# Substitutions in a nanobody against a RelE/ParE family toxin

The starting design was a 120-residue nanobody modelled against the helices and N-terminal strand of a type II toxin-antitoxin system RelE/ParE family toxin from Prevotellaceae. All structures and outcomes here were computed, and none has been tested experimentally.

Target sequence: MVKILLLTPFKEVYRDIATYTLNEYGKTTLRKFTEEFTNITRRLADYPTSSPEEPLLKKLSHRYRSIIFRKNFKIIYRYEETSKVILLVDIWDMRMSTQNLMKKFKKKDCNK

Starting nanobody: QVQLVESGGGMVQPGGSLRLSCAASGFEFELFDMSWVRRAPGKGPEWVSSIDFFGSEILYADSVKGRFTISRDNAKNTLYLQMNSLKPEDTALYYCAKVHHRRGRQTVDWGQGTQVTVSS

Modelled complex:
Amino acid sequence: MVKILLLTPFKEVYRDIATYTLNEYGKTTLRKFTEEFTNITRRLADYPTSSPEEPLLKKLSHRYRSIIFRKNFKIIYRYEETSKVILLVDIWDMRMSTQNLMKKFKKKDCNK
Amino acid sequence: QVQLVESGGGMVQPGGSLRLSCAASGFEFELFDMSWVRRAPGKGPEWVSSIDFFGSEILYADSVKGRFTISRDNAKNTLYLQMNSLKPEDTALYYCAKVHHRRGRQTVDWGQGTQVTVSS
Repeated sequence: MVKILLLTPFKEVYRDIATYTLNEYGKTTLRKFTEEFTNITRRLADYPTSSPEEPLLKKLSHRYRSIIFRKNFKIIYRYEETSKVILLVDIWDMRMSTQNLMKKFKKKDCNK
Repeated sequence: QVQLVESGGGMVQPGGSLRLSCAASGFEFELFDMSWVRRAPGKGPEWVSSIDFFGSEILYADSVKGRFTISRDNAKNTLYLQMNSLKPEDTALYYCAKVHHRRGRQTVDWGQGTQVTVSS
């Protein structure tokens, strides 16, 4: 069975987005946010490589994939096939510039 | 204000079981990793177990692995520790801990603890 692990950088971004969601839109919206995330993790555990590789990250040290979350976000993950673990690495706000997303992500990848 | 209230401690014979609870309030529980830490008489704090906020990564100290089970119920804002096959060396004050990691820094909030005493 495929395991889902949330890396610390992912947890930091997730918590920031979830906290904003709670404060601006309330607990009902946060519950929907959490339910959608849970559904995504179930799909990834069943089909770890079903999402496309992330084009912006093709030249990095790992094979990163992405999946749409809450319309305007992408979850960035990779699948470690030998250990059967999905590592959730980052969440991108797709309304941000590509340059800013890549700059922030390269810092995280170098630290990993 | 972060509040963590541990309960379920008590006195039990070796081989017995206890279930600890930690009621959390003052923060969005479902967004934080949680741990159990214990302090035996005359000793410093010893990490016992951790569970991430999603419930997917669970870790145990070697001394408790196979005997203790950490769990959480995010709907009830409650962390649990099921302790089986208790030994005298498990005697300690058990703390619930909220762990927050940010940019290489770790901050921890914890409660007053609940006493577990294992003796014949």

Residues are numbered sequentially along each chain, without an antibody numbering scheme. All three binding loops met the target. In CDR1, Glu28, Leu31 and Phe32 lay against helical residues, and Asp33 formed a salt bridge with target Lys11. In CDR2, Phe53 and Phe54 both touched target Leu6, while Ser56 and Glu57 met the strand. CDR3 reached target Thr8, Glu12, Arg15 and Asp16.

## Mutant 1: F32Y, D52L, H100I

Binder Phe32 and His100 rested against target Arg15, the histidine also hydrogen-bonding to it, while Asp52 grazed target Lys11. The substitutions were predicted to impair binding, so the starting design stayed.

Tyr32 kept its packing, but Ile100 found no steady partner, and binder Ser56 and Glu57 lost their strand contacts. Those losses may have contributed.

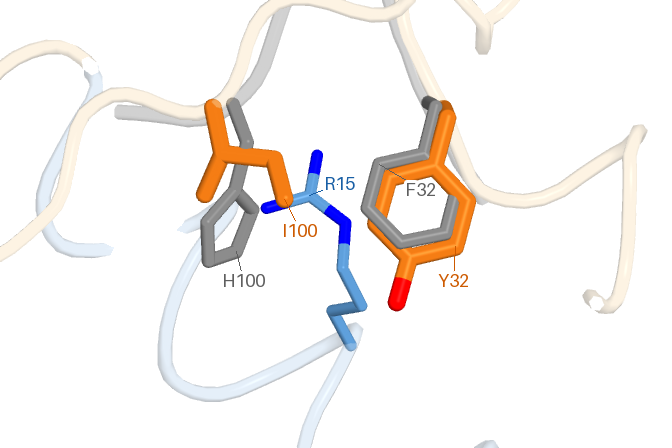
F32Y and H100I beside target Arg15, with old side chains gray, new ones orange and target residues blue. Only one of the repeated predictions is pictured each time, with dashes for its possible hydrogen bonds; the text follows the consensus of the predictions, so the two can differ.

## Mutant 2: F54L, E57D, R103G

Binder Phe54 contacted target Leu6, Phe37, Thr38 and Thr41, Glu57 touched target Leu5, and Arg103 made a backbone hydrogen bond to target Glu12. Predicted affinity rose, making this the best design so far.

Leu54 settled against target Ile4, Leu6 and Thr41. Asp57 added a salt bridge to target Lys3, a plausible source of the gain. Gly103 kept the backbone bond, which needed no side chain.

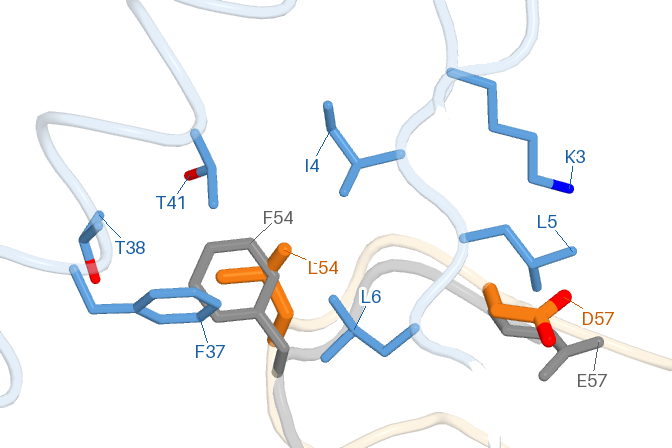
F54L and E57D near target Lys3 to Leu6, Phe37, Thr38 and Thr41.

## Mutant 3: F53L, H101T

Binder Phe53 sat against target Leu6, Lys11 and Tyr14, while His101 now only brushed target Thr8, Glu12 and Arg15. Predicted binding was stronger, and both substitutions were carried forward.

Leu53 kept the same partners. Thr101 packed against target Thr8 and made a backbone hydrogen bond to target Arg15, although binder His100 lost its packing there. The smaller side chains may have let the loops seat better.

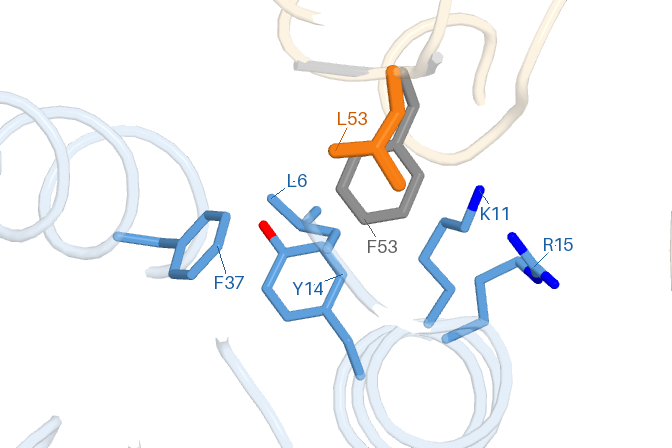
F53L among target Leu6, Lys11 and Tyr14.

## Mutant 4: D57S, T101Y, G104R

Binder Asp57 paired with target Lys3, Thr101 engaged target Thr8 and Arg15, and Gly104 skimmed target Glu12. Compared with mutant 3, predicted binding was reduced.

Ser57 and Tyr101 made only glancing contacts, and Arg104 made no lasting one. Serine cannot form a salt bridge, and tyrosine may have been too bulky for the threonine's place.

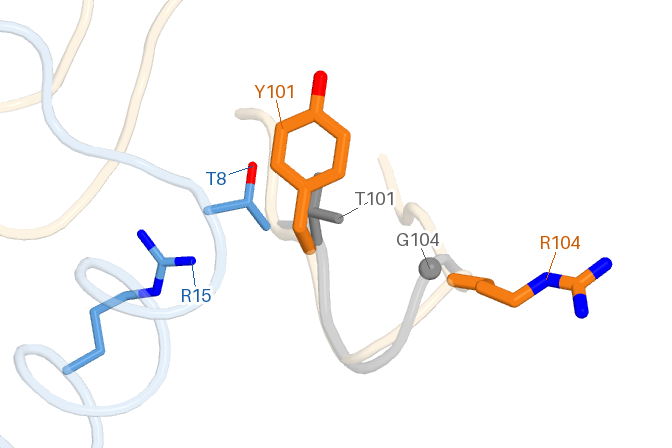
T101Y and G104R with target Thr8 and Arg15.

## Mutant 5: E28T, L53F, T101I

Binder Glu28 lay against target Leu22 and Leu30 and paired with target Arg31. Leu53 touched target Leu6, Lys11 and Tyr14, and Thr101 met target Thr8 and Arg15. Predicted affinity fell.

The shorter Thr28 scarcely reached the leucines, Phe53 kept the same partners, and Ile101 lacked the backbone bond. Binder Glu30 also lost its packing against target Thr34. Several small losses probably added up.

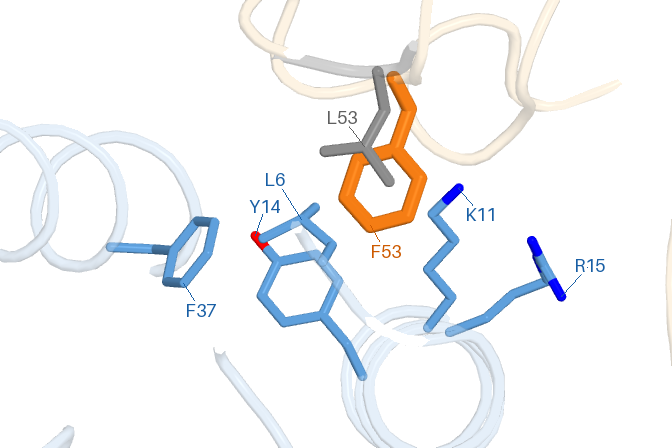
L53F among target Leu6, Lys11 and Tyr14.

## Mutant 6: E30N, R105K

Binder Glu30 formed a salt bridge with target Arg31 and a hydrogen bond with target Thr34, whereas Arg105 had no steady partner. Predicted binding was essentially unchanged, and mutant 3 remained the best design so far.

Asn30 only grazed target Thr34 and Lys105 stayed free, suggesting that the glutamate's contacts had contributed little.

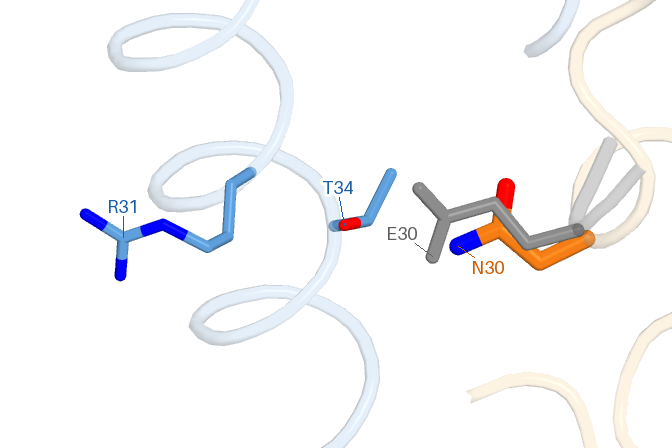
E30N beside target Arg31 and Thr34.

## Mutant 7: D33K, S56R, T101E

Binder Asp33 paired with target Lys11, Ser56 hydrogen-bonded to the backbone of target Ile4, and Thr101 engaged target Thr8 and Arg15. Predicted binding was much weaker.

Lys33 had no steady contact, and target Lys11 paired with binder Asp52 and Asp57 instead. Arg56 reached target Leu6 and Thr41, while Glu101 hardly met target Arg15. Repulsion between the two lysines may have helped to shift the interface.

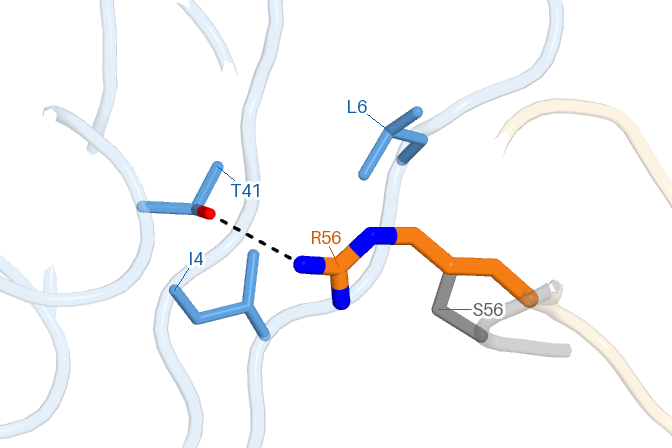
S56R near target Ile4, Leu6 and Thr41, with the old binder laid onto the new pose.

## Mutant 8: L54V, H100I, R102H

Binder Leu54 now rested against target Leu6, Phe37 and Thr41, His100 brushed target Arg15, and Arg102 formed a salt bridge with target Asp16. This combination was predicted to impair binding.

Val54 retained only target Phe37, Ile100 stayed marginal, and His102 lost the bridge. Valine probably lacked reach, and histidine is both shorter than arginine and usually uncharged.

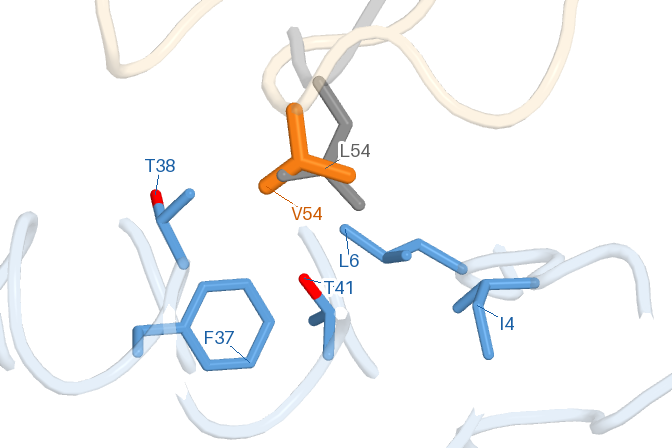
L54V facing target Leu6, Phe37 and Thr41.

## Mutant 9: E30N, H100N, Q106K

Binder Glu30 contacted target Arg31 and Thr34, His100 lay at the edge of target Arg15, and Gln106 had no steady partner. Predicted binding was improved, and this mutant became the best design so far.

Asn30 kept the hydrogen bond and packing with target Thr34, while Asn100 and Lys106 made no lasting contacts. These contacts did not explain the gain, particularly as E30N had also appeared in the neutral mutant 6.

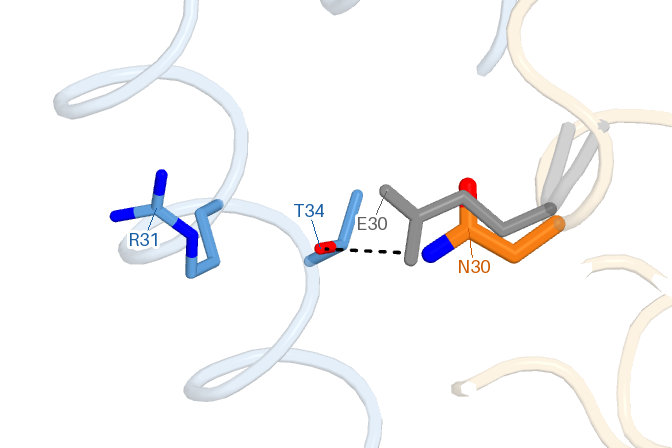
E30N with target Arg31 and Thr34.

## Mutant 10: D33A, R102N

Binder Asp33 and Arg102 formed salt bridges with target Lys11 and Asp16, respectively. Relative to mutant 9, predicted affinity fell sharply.

Neither neutral replacement held a contact. The charge pairs were probably important, although their separate contributions could not be told apart.

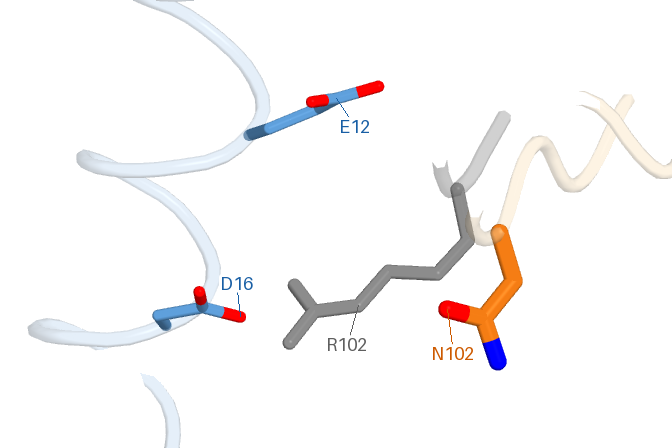
R102N near target Glu12 and Asp16.

## Mutant 11: E28D, L31Y, F32Y

Binder Glu28 touched target Leu22 and Leu30, Leu31 nestled among target Tyr14, Arg15 and Ala18, and Phe32 leaned on target Arg15. Predicted binding was greatly reduced.

Asp28 barely reached the leucines, Tyr32 kept its packing, and Tyr31 added contacts with target Leu30 and Thr34. The contacts did not account for so large a drop, though the bulkier Tyr31 may have strained the fit.

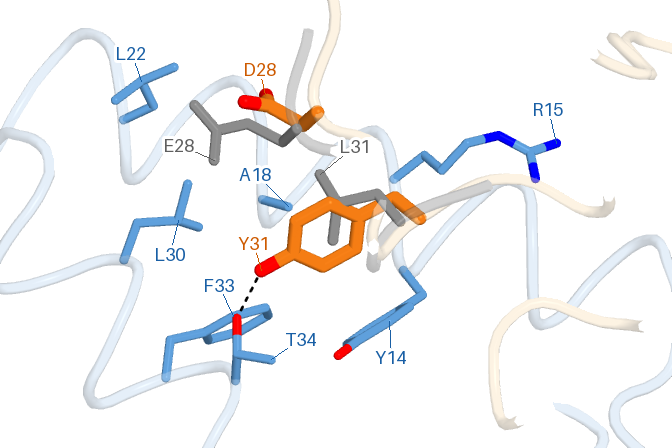
L31Y and E28D near target Tyr14, Arg15, Ala18, Leu22, Leu30 and Thr34.

## Mutant 12: L54V, S56G, R102Q

Binder Leu54 covered target Leu6, Phe37 and Thr41, Ser56 bonded to the backbone of target Ile4, and Arg102 paired with target Asp16. The result was weaker predicted binding.

Val54 again kept only target Phe37, Gly56 had no hydroxyl for the hydrogen bond, and Gln102 had no charge for the bridge. Any of these losses could have mattered.

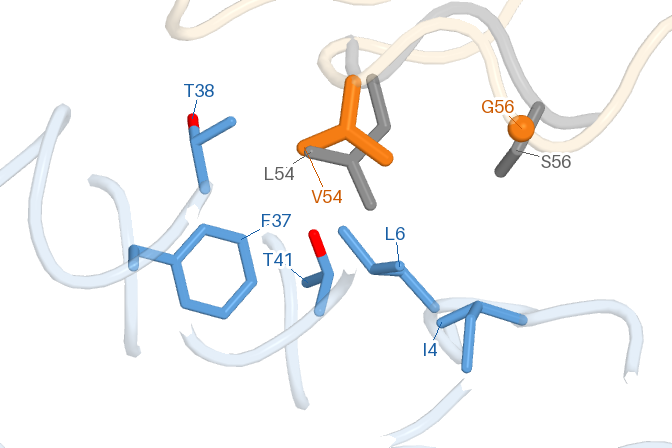
L54V and S56G beside target Ile4, Leu6, Phe37 and Thr41.

## Mutant 13: E28Y, R102L, G103R

Binder Glu28 lay against target Leu22 and Leu30, Arg102 paired with target Asp16, and Gly103 bonded through its backbone to target Glu12. With these substitutions, predicted affinity fell.

Tyr28 and Arg103 preserved their predecessors' contacts, but Leu102 only grazed target Glu12. The missing salt bridge was the likeliest cause.

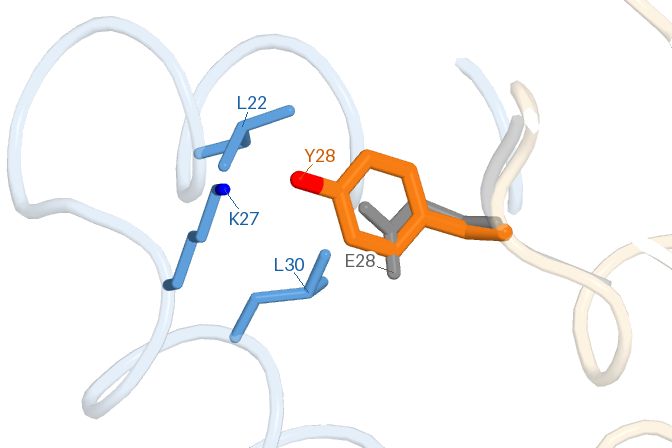
E28Y near target Leu22, Lys27 and Leu30.

## Mutant 14: N30W, S56W

Binder Asn30 hydrogen-bonded to target Thr34, and Ser56 to the backbone of target Ile4. The pair of substitutions was predicted to impair binding severely.

Trp30 packed against target Leu30 and Thr34, and Trp56 against target Ile4, Leu6 and Thr41. However, both hydrogen bonds disappeared, as did the bridge from binder Asp57 to target Lys3. The large rings probably displaced their neighbours.

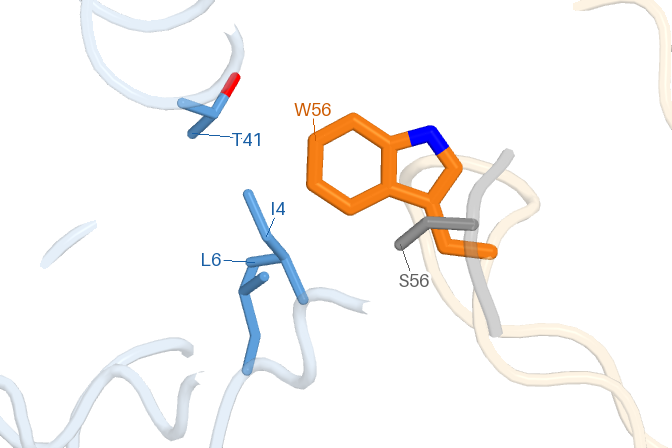
S56W beside target Ile4, Leu6 and Thr41.

## Mutant 15: E28L, L53Q

Binder Glu28 contacted target Leu22 and Leu30, while Leu53 sat among target Leu6, Lys11 and Tyr14. Predicted binding was far weaker.

Leu28 kept both partners, but Gln53 held only target Leu6. Binder Leu54 lost packing, and binder Leu31 lost its backbone bond. A polar amide probably suited the largely nonpolar surface at position 53 poorly.

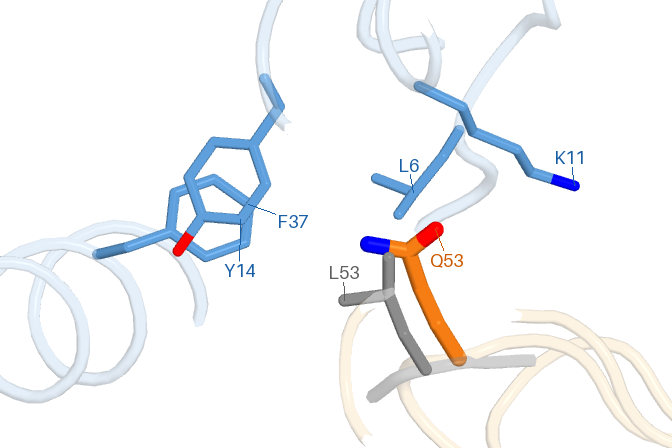
L53Q among target Leu6, Lys11, Tyr14 and Phe37.

## Mutant 16: L31W, D52F, S56W

Binder Leu31 touched target Tyr14, Arg15 and Ala18, Asp52 skimmed target Ile4 and Leu6, and Ser56 bonded to the target strand. Predicted affinity fell steeply.

The nanobody could not be placed reliably, so no new contacts could be assigned. Three large aromatic side chains may have overcrowded the interface.

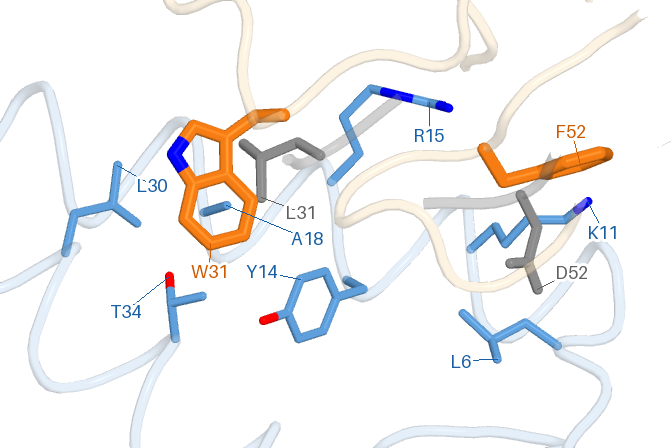
L31W and D52F with target Leu6, Lys11, Tyr14, Arg15 and Ala18.

## The final design and what the target wants

Mutant 9 was the best overall, with much stronger predicted binding than the starting design. It carried E30N, F53L, F54L, E57D, H100N, H101T, R103G and Q106K.

Final nanobody: QVQLVESGGGMVQPGGSLRLSCAASGFEFNLFDMSWVRRAPGKGPEWVSSIDLLGSDILYADSVKGRFTISRDNAKNTLYLQMNSLKPEDTALYYCAKVNTRGGRKTVDWGQGTQVTVSS

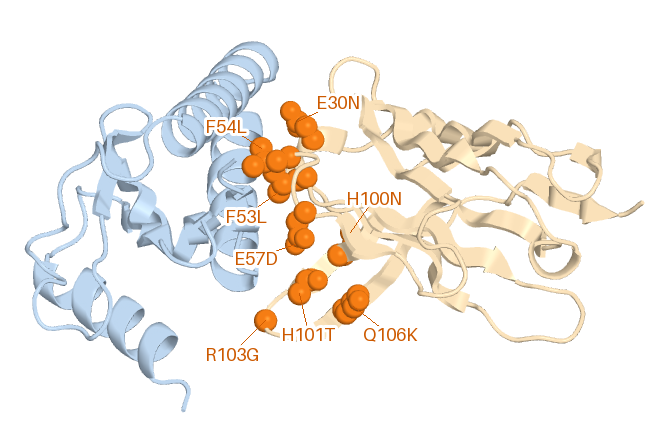
The final complex, with the target pale blue, the binder pale orange and side chains that differ from the start as orange spheres.

Because substitutions always came in groups, preferences at single positions remain inferences. The predictions favored medium-sized hydrophobic side chains: binder Leu31 against target Tyr14, Arg15 and Ala18, and binder Leu53 and Leu54 around target Leu6. They also favored complementary charges, with binder Asp33, Asp57 and Arg102 facing target Lys11, Lys3 and Asp16, respectively.

Small polar residues suited the remaining sites, with binder Ser56 at the target strand, Asn30 at target Thr34, and Thr101 bonding through its backbone to target Arg15. Binder position 28 appeared to need enough length to reach target Leu22 and Leu30.

The predictions disfavored removing those salt bridges, making binder position 53 polar, shortening position 54 to valine, and placing large aromatics at positions 31 or 56, even when they added contacts.